Reshaping a nanobody against a TetR family regulator

The target is a TetR family transcription regulator from Bacillaceae, possibly one domain of it: MPKQTFFNLNDDKKNKLVEAAREEFSRVSLYEASIANILKRAEIPRGSFYQYFRDKEDAFFYLLNEHAEERHKNFIENLKAFNGDLFQAMTEVYKTVFQFSRENGNSNFIRNVLMNMNYKIEHAFTKNLTKQNIEHRFHDIYQLVDMEALHVSNEKEFYHLMQILIAVTFHNLVHCVSNEFSETESLDKYISELSLLKKGLVK

The starting binder is a nanobody of 116 residues: EVQLVESGGGLVQPGRSLTLSCAASGFIFRKFTMGWYRQAPGKQRELVAAISNKGGYIADSVKGRFTISRDNAKNSIYLQMNSLRPEDTALYYCAAYDSLILYQYWGQGTQVTVSS

The predicted pose of the binder on its target:
Amino acid sequence: MPKQTFFNLNDDKKNKLVEAAREEFSRVSLYEASIANILKRAEIPRGSFYQYFRDKEDAFFYLLNEHAEERHKNFIENLKAFNGDLFQAMTEVYKTVFQFSRENGNSNFIRNVLMNMNYKIEHAFTKNLTKQNIEHRFHDIYQLVDMEALHVSNEKEFYHLMQILIAVTFHNLVHCVSNEFSETESLDKYISELSLLKKGLVK
Amino acid sequence: EVQLVESGGGLVQPGRSLTLSCAASGFIFRKFTMGWYRQAPGKQRELVAAISNKGGYIADSVKGRFTISRDNAKNSIYLQMNSLRPEDTALYYCAAYDSLILYQYWGQGTQVTVSS
């Protein structure tokens, strides 16, 4: 997590630092990212980075978590719009993330994350989230899903259902972005897989 | 064949009202969730409103200004847009969701421009 000094920055300085970090993590992988380039783009003194972040991973996962919060809000909106239809809400989130990965900024943070996704990054992201944030997000979803439409008996089973859906979603995003699928091809593939799951999980 | 045809877009002054319509054909209308999306230049398409046989939804960004309704006899949905702002300028799309096959059908869109 970023240090308190980061959160104490005025909005102008905070935004400059965040955008400088975003540009660097959009240019190259987390591995290859340079703190020196972030500082240069943010126009802040050498050595200042560690006043705000413990390391470059800290900054990277802050940016990724900001995106995850936006996706959670969108997912909640879709659950409300579609009367708790879990599969429609997942499909809308998939489309949104895929479209973000295709946006015409040459340096695209989400595309770069997906192109470089592996088990270590996925594990490190989960580790950087607080347990309270994960539980809060899960409870928001659980309260809105049409549970009576599902072959799910309790909250534990629903948790495992969500883990299955998340795994299928991330796999398809990574696979389709890495292999340069069109939006139509990617969505058709994802919908086909979700439809099979739906046949087994919806009464 | 599913068809969605939007109408009612145009140029309006800030503070005025506009009603968008979407006529649907090629499916069992009352069984589908219908929706309005919008896309401003350089931005992602966003959900504005949705309606099913179970009720309607309005996005927080336009709550209190926009309403959605449906007329099953005419196979149509409507978006009433009141107190329009320049930020509402976008291409507005009608959409129909088939929950059985997880597929969404789109209209061609109707342009709404709010400017002095």
């Amino acid at each position: 997590m970023p240090k308190q000094t980061f959160f104490n920055l005025n909005d102008d300085k905070k935004n400059k630092l965040v955008e400088a970090a975003r540009e660097e993590f959009s240019r190259v992988s987390l591995y290859e990212a340079s703190i020196a380039n972030i500082l240069k783009r943010a126009e802040i003194p050498r050595g200042s980075f560690y006043q705000y972040f413990r390391d470059k991973e800290d900054a990277f996962f802050y940016l990724l978590n900001e995106h995850a919060e936006e996706r959670h809000k969108n997912f909640i909106e879709n659950l409300k719009a579609f009367n708790g239809d879990l599969f429609q809400a997942m499909t809308e989130v998939y489309k949104t993330v895929f479209q973000f990965s295709r946006e015409n900024g040459n340096s695209n943070f989400i595309r770069n994350v997906l192109m470089n996704m592996n088990y270590k990054i996925e594990h490190a992201f989960t580790k950087n989230l607080t347990k309270q944030n994960i539980e809060h997000r899960f409870h928001d979803i659980y309260q809105l899903v049409d549970m009576e439409a599902l072959h799910v008996s309790n909250e534990k089973e629903f948790y495992h259902l969500m883990q299955i859906l998340i795994a299928v979603t991330f796999h398809n995003l990574v696979h389709c972005v890495s292999n340069e699928f069109s939006e139509t091809e990617s969505l058709d593939k994802y919908i086909s897989e979700l439809s099979l799951l739906k046949k087994g999980l919806v009464k | 064949e599913v068809q969605l045809v939007e109408s009612g877009g145009g140029l309006v002054q800030p503070g005025r009202s506009l009603t968008l319509s979407c006529a649907a054909s090629g499916f069992i209308f009352r069984k589908f969730t219908m929706g309005w999306y919008r896309q401003a230049p350089g931005k992602q398409r966003e959900l504005v409103a949705a309606i099913s046989n179970k009720g309607g939804y309005i996005a927080d960004s336009v709550k209190g200004r926009f309403t959605i309704s449906r007329d099953n006899a005419k196979n149509s949905i409507y978006l009433q847009m009141n107190s329009l702002r320049p930020e509402d300028t976008a291409l507005y799309y009608c959409a129909a969701y088939d929950s059985l096959i997880l597929y969404q059908y789109w209209g061609q869109g109707t342009q709404v421009t709010v400017s002095s």

The site is mostly helical. The nanobody's CDR2 loop meets the target between Glu77 and Asn83, CDR1 and CDR3 share target Phe82, and CDR3 extends to target Phe87, Leu194 and Lys198. Numbering is sequential along each chain. All structures and outcomes here are computed, not measured. Each step mutates the working design, meaning the best one so far.

What's the binding verdict on glycine in place of Tyr97? Unfavorable: predicted binding is far weaker. The tyrosine rests against target Phe82 and hydrogen-bonds to Gln88, whereas the variant has no reliable placement. Losing the side chain probably removes support and loosens CDR3.

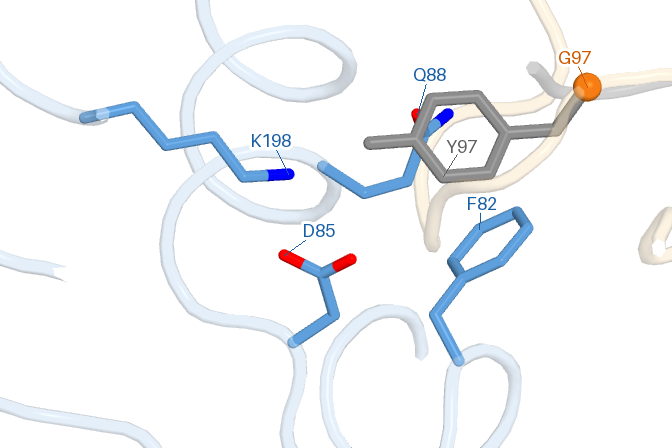
Glycine (orange) in place of Tyr97 (gray), overlaid on the earlier pose, with target Phe82 and Gln88 in blue. The close-ups each come from a single predicted structure, whose polar contacts are dashed; only those that persist from model to model count as bonds in the text.

Tyrosine in place of Leu102: keep or toss? Toss; modelled binding worsens sharply. This CDR3 leucine nestles among target Phe87, Leu194 and Lys198. With tyrosine no convincing complex forms, perhaps because the ring is too bulky.

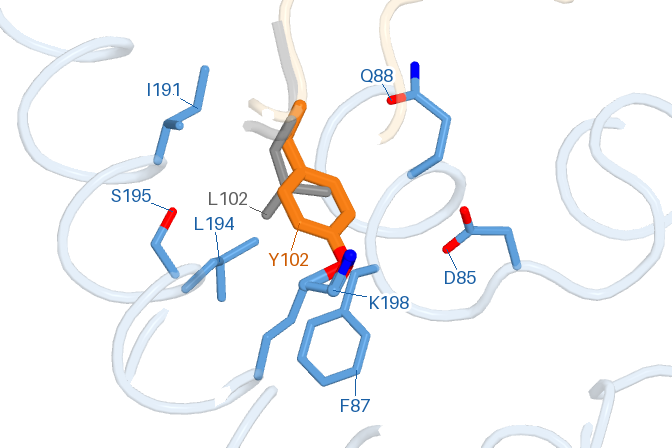
Tyrosine in place of Leu102, near target Phe87, Leu194 and Lys198.

With asparagine in place of Tyr57 and phenylalanine in place of Leu102, is binding tighter or looser? Far looser, by prediction. Tyr57 in CDR2 normally lies across target Glu77, Lys80 and Ala81, and Leu102 against the Phe87 patch. The variant's position is uncertain, and this step cannot separate the two mutations.

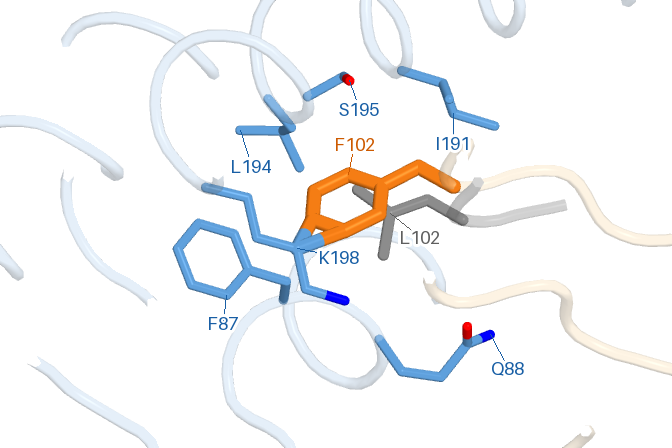
Phenylalanine in place of Leu102, near target Phe87, Ile191 and Leu194.

How does histidine in place of Tyr97 affect the bound state? The modelled complex is greatly stabilized, and this becomes the working design. Histidine keeps the contact with target Phe82 but gives up Gln88, which binder Leu102 now touches. A smaller ring may let CDR3 settle more comfortably while still covering the phenylalanine.

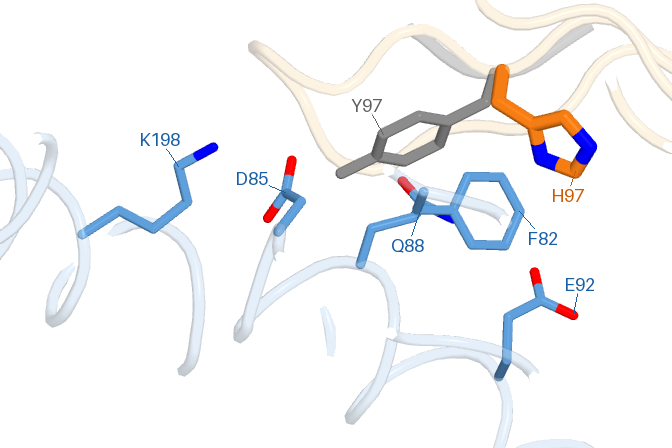
Histidine in place of Tyr97, near target Phe82 and Gln88.

True or false: valine in place of Leu102 boosts affinity? False; predicted affinity falls steeply. Leucine reaches target Phe87, Gln88, Ile191, Leu194 and Lys198, while the valine variant finds no dependable fit. Valine is also hydrophobic, but probably too short.

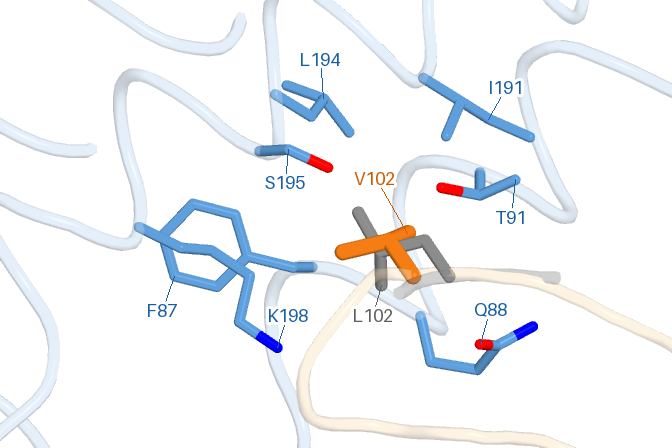
Valine in place of Leu102, near target Phe87, Ile191 and Leu194.

Does phenylalanine in place of Leu100 improve affinity? No, computed affinity drops. Both side chains at this CDR3 position only graze target Lys198, so the contacts do not explain the loss.

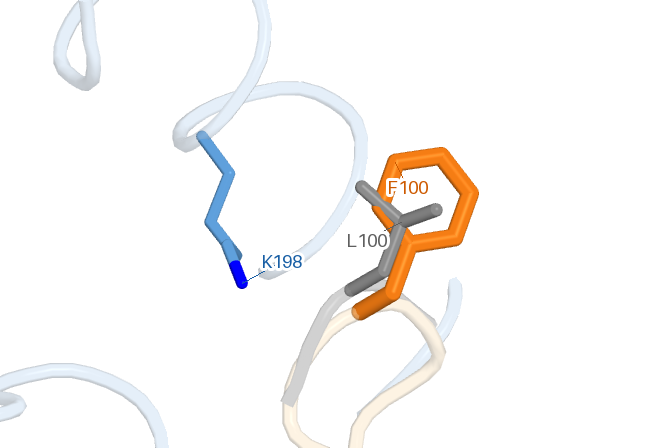
Phenylalanine in place of Leu100, near target Lys198.

What's the verdict on threonine in place of Ser52? Unfavorable: weaker binding is expected. The CDR2 serine hydrogen-bonds to target Asn83, whereas threonine merely brushes Ala81 and Asn83. Its extra methyl group may turn the hydroxyl out of line.

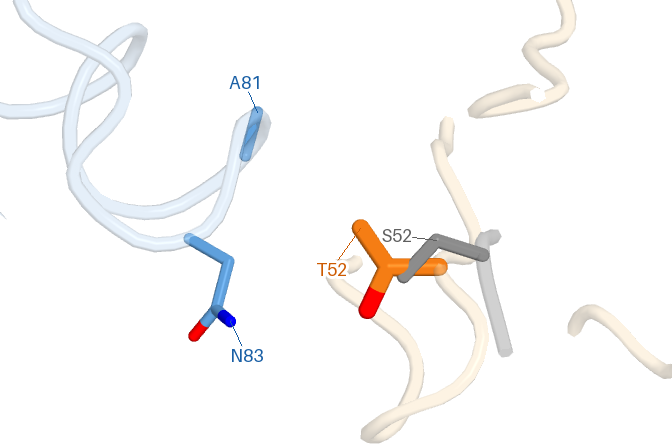
Threonine in place of Ser52, near target Ala81 and Asn83.

Aspartate in place of Leu100: keep or toss? Keep; predicted binding improves, and aspartate joins the working design. Like leucine, it hardly meets target Lys198. Longer-range attraction between opposite charges could help, though no salt bridge appears.

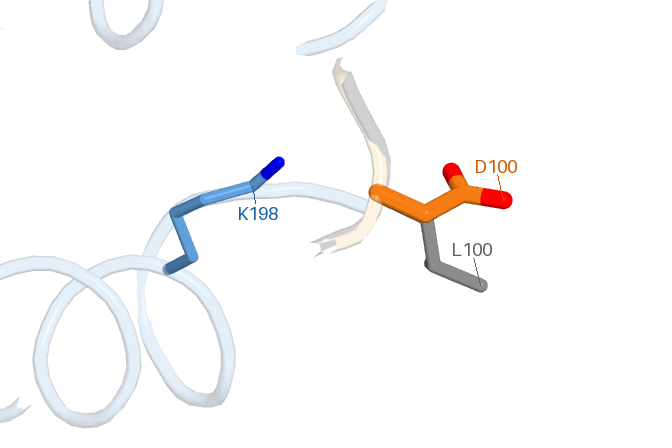
Aspartate in place of Leu100, near target Lys198.

With glutamate in place of Tyr57 and valine in place of His97, does the nanobody hold more tightly or more loosely? Much more loosely, in the prediction. The rings that cover target Lys80, Ala81 and Phe82 are removed, and no trustworthy arrangement emerges. Either loss could be responsible.

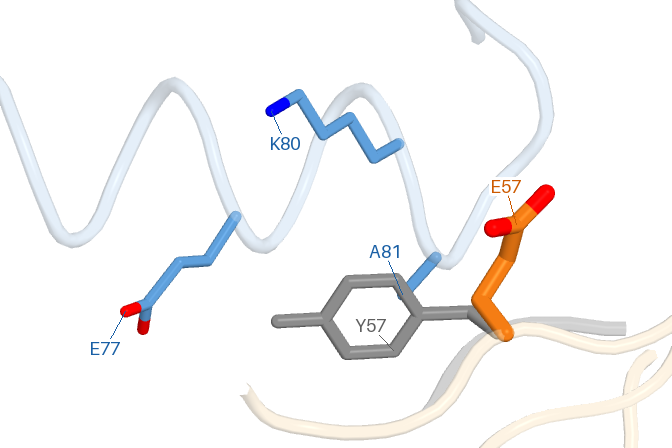
Glutamate in place of Tyr57, overlaid on the earlier pose, near target Glu77, Lys80 and Ala81.

What does phenylalanine in place of Leu102, on its own, do to the bound state? The computed complex is strongly destabilized. Leucine's fit against target Phe87, Ile191, Leu194 and Lys198 gives way to an uncertain placement. As with tyrosine, an aromatic ring seems to be a poor shape for this patch.

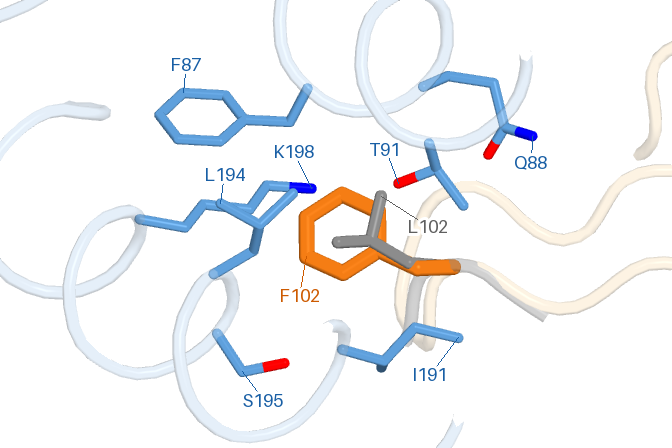
Phenylalanine in place of Leu102, near target Phe87, Thr91 and Leu194.

True or false: histidine in place of Ser52, with methionine in place of Leu102, raises affinity? False; expected affinity is far lower. The original residues supply the bond to target Asn83 and the packing around Phe87. The variant cannot be placed reliably, and neither mutation can be blamed alone.

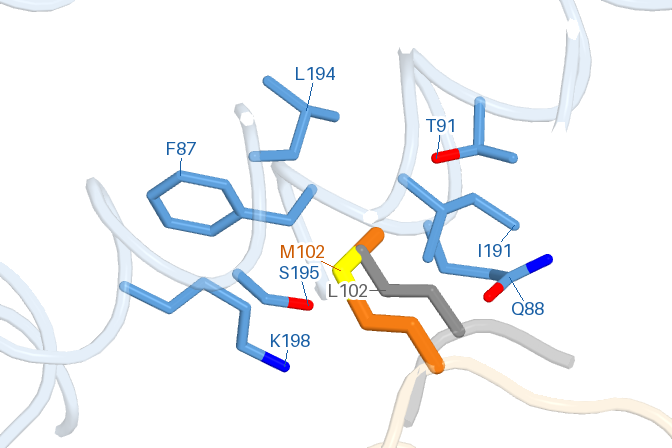
Methionine in place of Leu102, near target Phe87, Ile191 and Leu194.

Do tyrosine in place of Lys54 and glutamine in place of Tyr57 improve affinity? No, predicted affinity drops heavily. In the working design, Lys54 leans on target Asn83, and Tyr57 on target Lys80 and Ala81. Changing both CDR2 residues leaves no clear binding mode, with each one's share unknown.

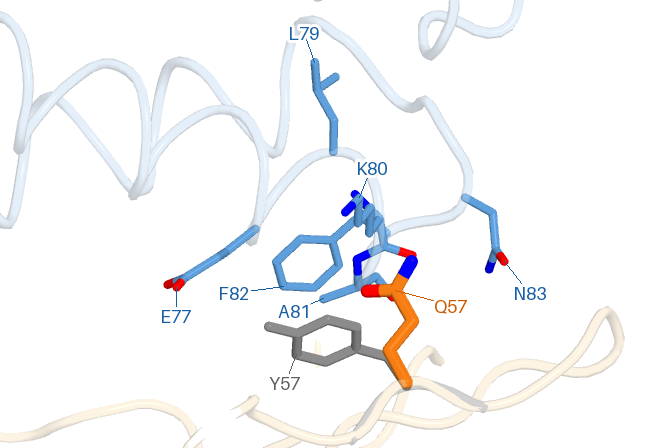
Glutamine in place of Tyr57, overlaid on the earlier pose, near target Lys80, Ala81 and Asn83.

What's the verdict on glutamate in place of Tyr57 with glycine in place of Asp100? Unfavorable: modelled binding is much weaker. The ring over target Lys80 and Ala81 goes, as does the charge near Lys198, and the complex is poorly defined. Repulsion from target Glu77 might contribute, but glutamate is not tested alone.

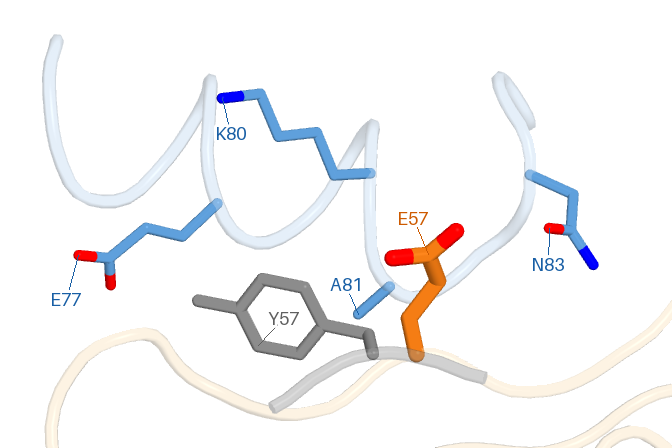
Glutamate in place of Tyr57, near target Glu77, Lys80 and Ala81.

Leucine in place of Ser52 and tyrosine in place of His97: keep or toss? Toss; computed binding worsens greatly. The old residues contact target Asn83 and Phe82, while the variant has no settled position. Both mutations plausibly hurt, since leucine lacks serine's hydroxyl and tyrosine has already ranked well below histidine.

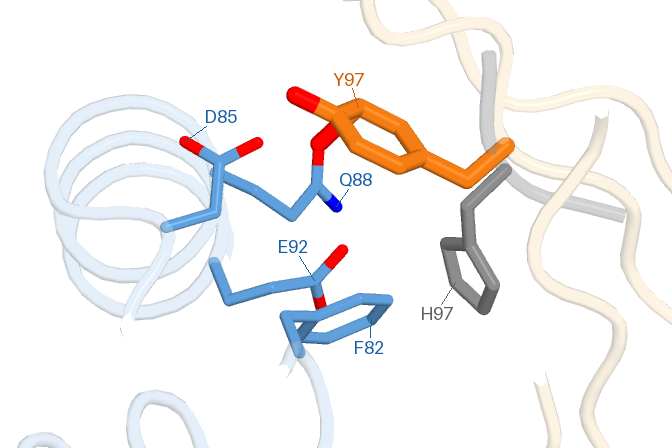
Tyrosine in place of His97, near target Phe82 and Gln88.

Is binding tighter or looser with histidine in place of Tyr57 and glutamine in place of Leu102? Looser, as modelled. His57 retains target Lys80 and Ala81 and adds a hydrogen bond to Glu77. Gln102 bonds to target Thr91 and Lys198 but loses Phe87, Ile191 and Leu194, while binder His97 gains a bond to target Gln88. The new polar contacts may not repay the lost hydrophobic packing, though the two mutations are not separated.

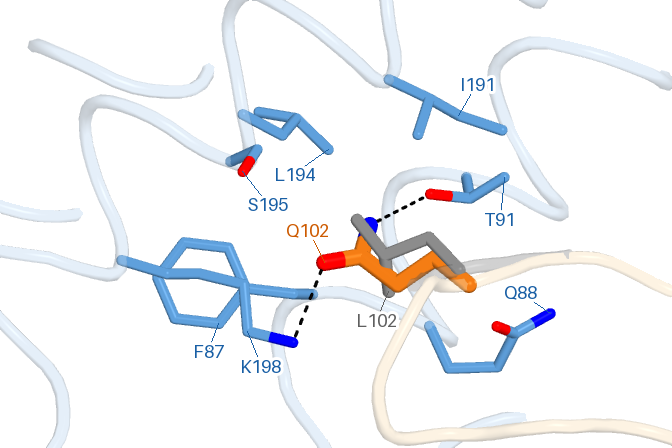
Glutamine in place of Leu102, near target Phe87, Thr91 and Lys198.

How does serine in place of Asp98 affect the bound state? It is predicted to be destabilized. Either CDR3 residue only skims target Gln88. Binder Tyr57 gains contact with target Glu77, and binder Tyr103 a hydrogen bond to target Asp188, so the contacts leave the decline unexplained.

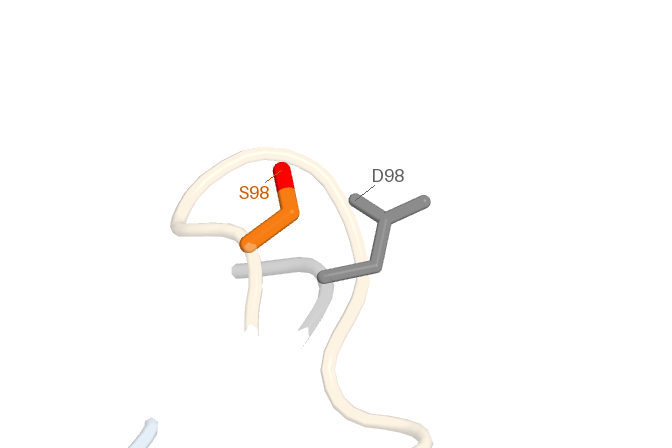
Serine in place of Asp98, with no target residue close enough to draw.

True or false: glycine in place of Lys54, with serine in place of Asp100, boosts affinity? False; computed affinity goes far down. Gly54 loses most of lysine's contact with target Asn83, and Ser100 stays at the fringe of target Lys198, although binder Tyr57 picks up target Glu77. Lost packing, lost charge or both could be the cause.

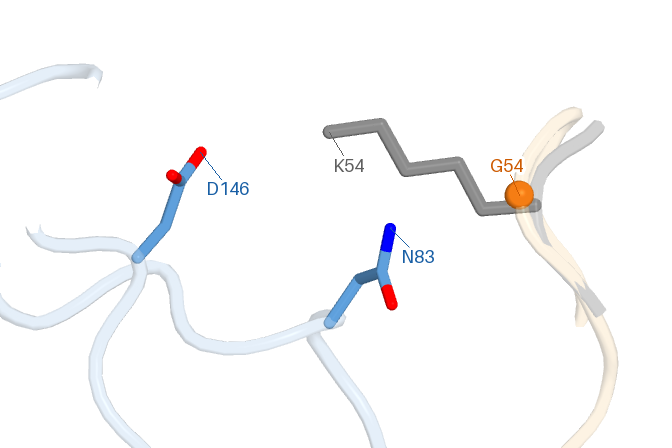
Glycine in place of Lys54, near target Asn83 and Asp146.

Do arginine in place of Tyr103 and serine in place of Gln104 improve affinity? Yes, predicted affinity improves, and both CDR3 mutations are kept. Tyr103 has no steady partner, whereas arginine forms a salt bridge with target Asp188 and lies against Ile191. Ser104 keeps the hydrogen bond to target Lys95 but drops the one to Glu92. The salt bridge is a plausible contributor, but the gain belongs to the pair.

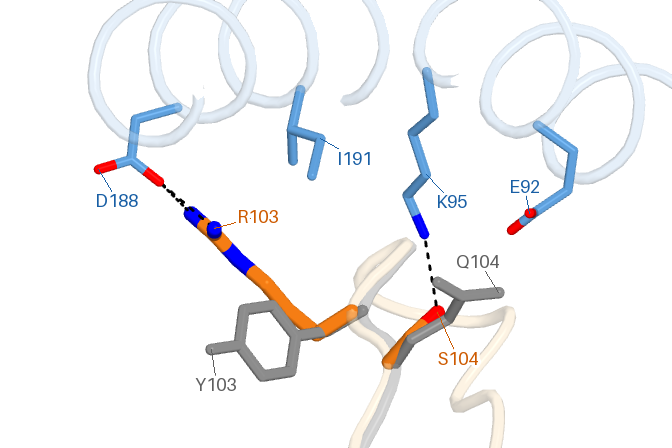
Arginine in place of Tyr103 and serine in place of Gln104, near target Glu92, Lys95, Asp188 and Ile191.

The best design overall carries His97, Asp100, Arg103 and Ser104, and is predicted to bind far better than the start: EVQLVESGGGLVQPGRSLTLSCAASGFIFRKFTMGWYRQAPGKQRELVAAISNKGGYIADSVKGRFTISRDNAKNSIYLQMNSLRPEDTALYYCAAHDSDILRSYWGQGTQVTVSS

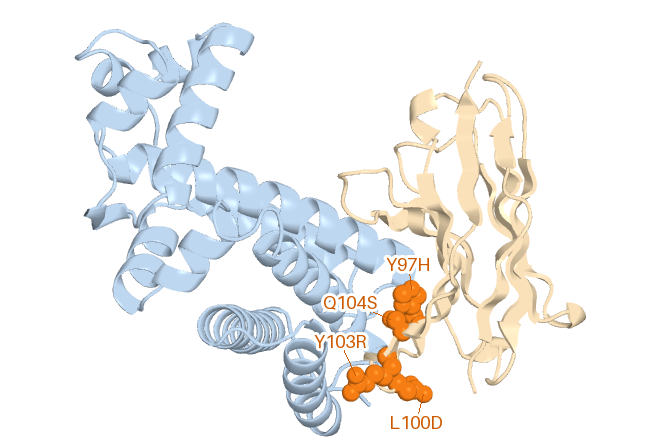
The whole final complex, with the target pale blue, the binder pale orange and the mutated side chains as orange spheres.

What does this target want from a binder? The predictions favor leucine at binder position 102, fitted to the hydrophobic patch of target Phe87, Ile191 and Leu194, and a compact histidine ring at binder position 97 against target Phe82. In CDR2 they favor a small hydrogen-bonding serine at 52 for target Asn83. They also lean toward keeping binder Lys54 beside that asparagine and binder Tyr57 over target Lys80 and Ala81, although those two are only changed alongside another mutation.

Around this core, the predictions favor complementary charges: binder Asp100 near target Lys198, and binder Arg103, together with Ser104, facing target Asp188 and Lys95. They argue against aromatic or shorter side chains at binder position 102, glycine or tyrosine at 97, extra bulk at 52, serine at 98 and phenylalanine at 100. Added hydrogen bonds alone are no assurance of better predicted binding.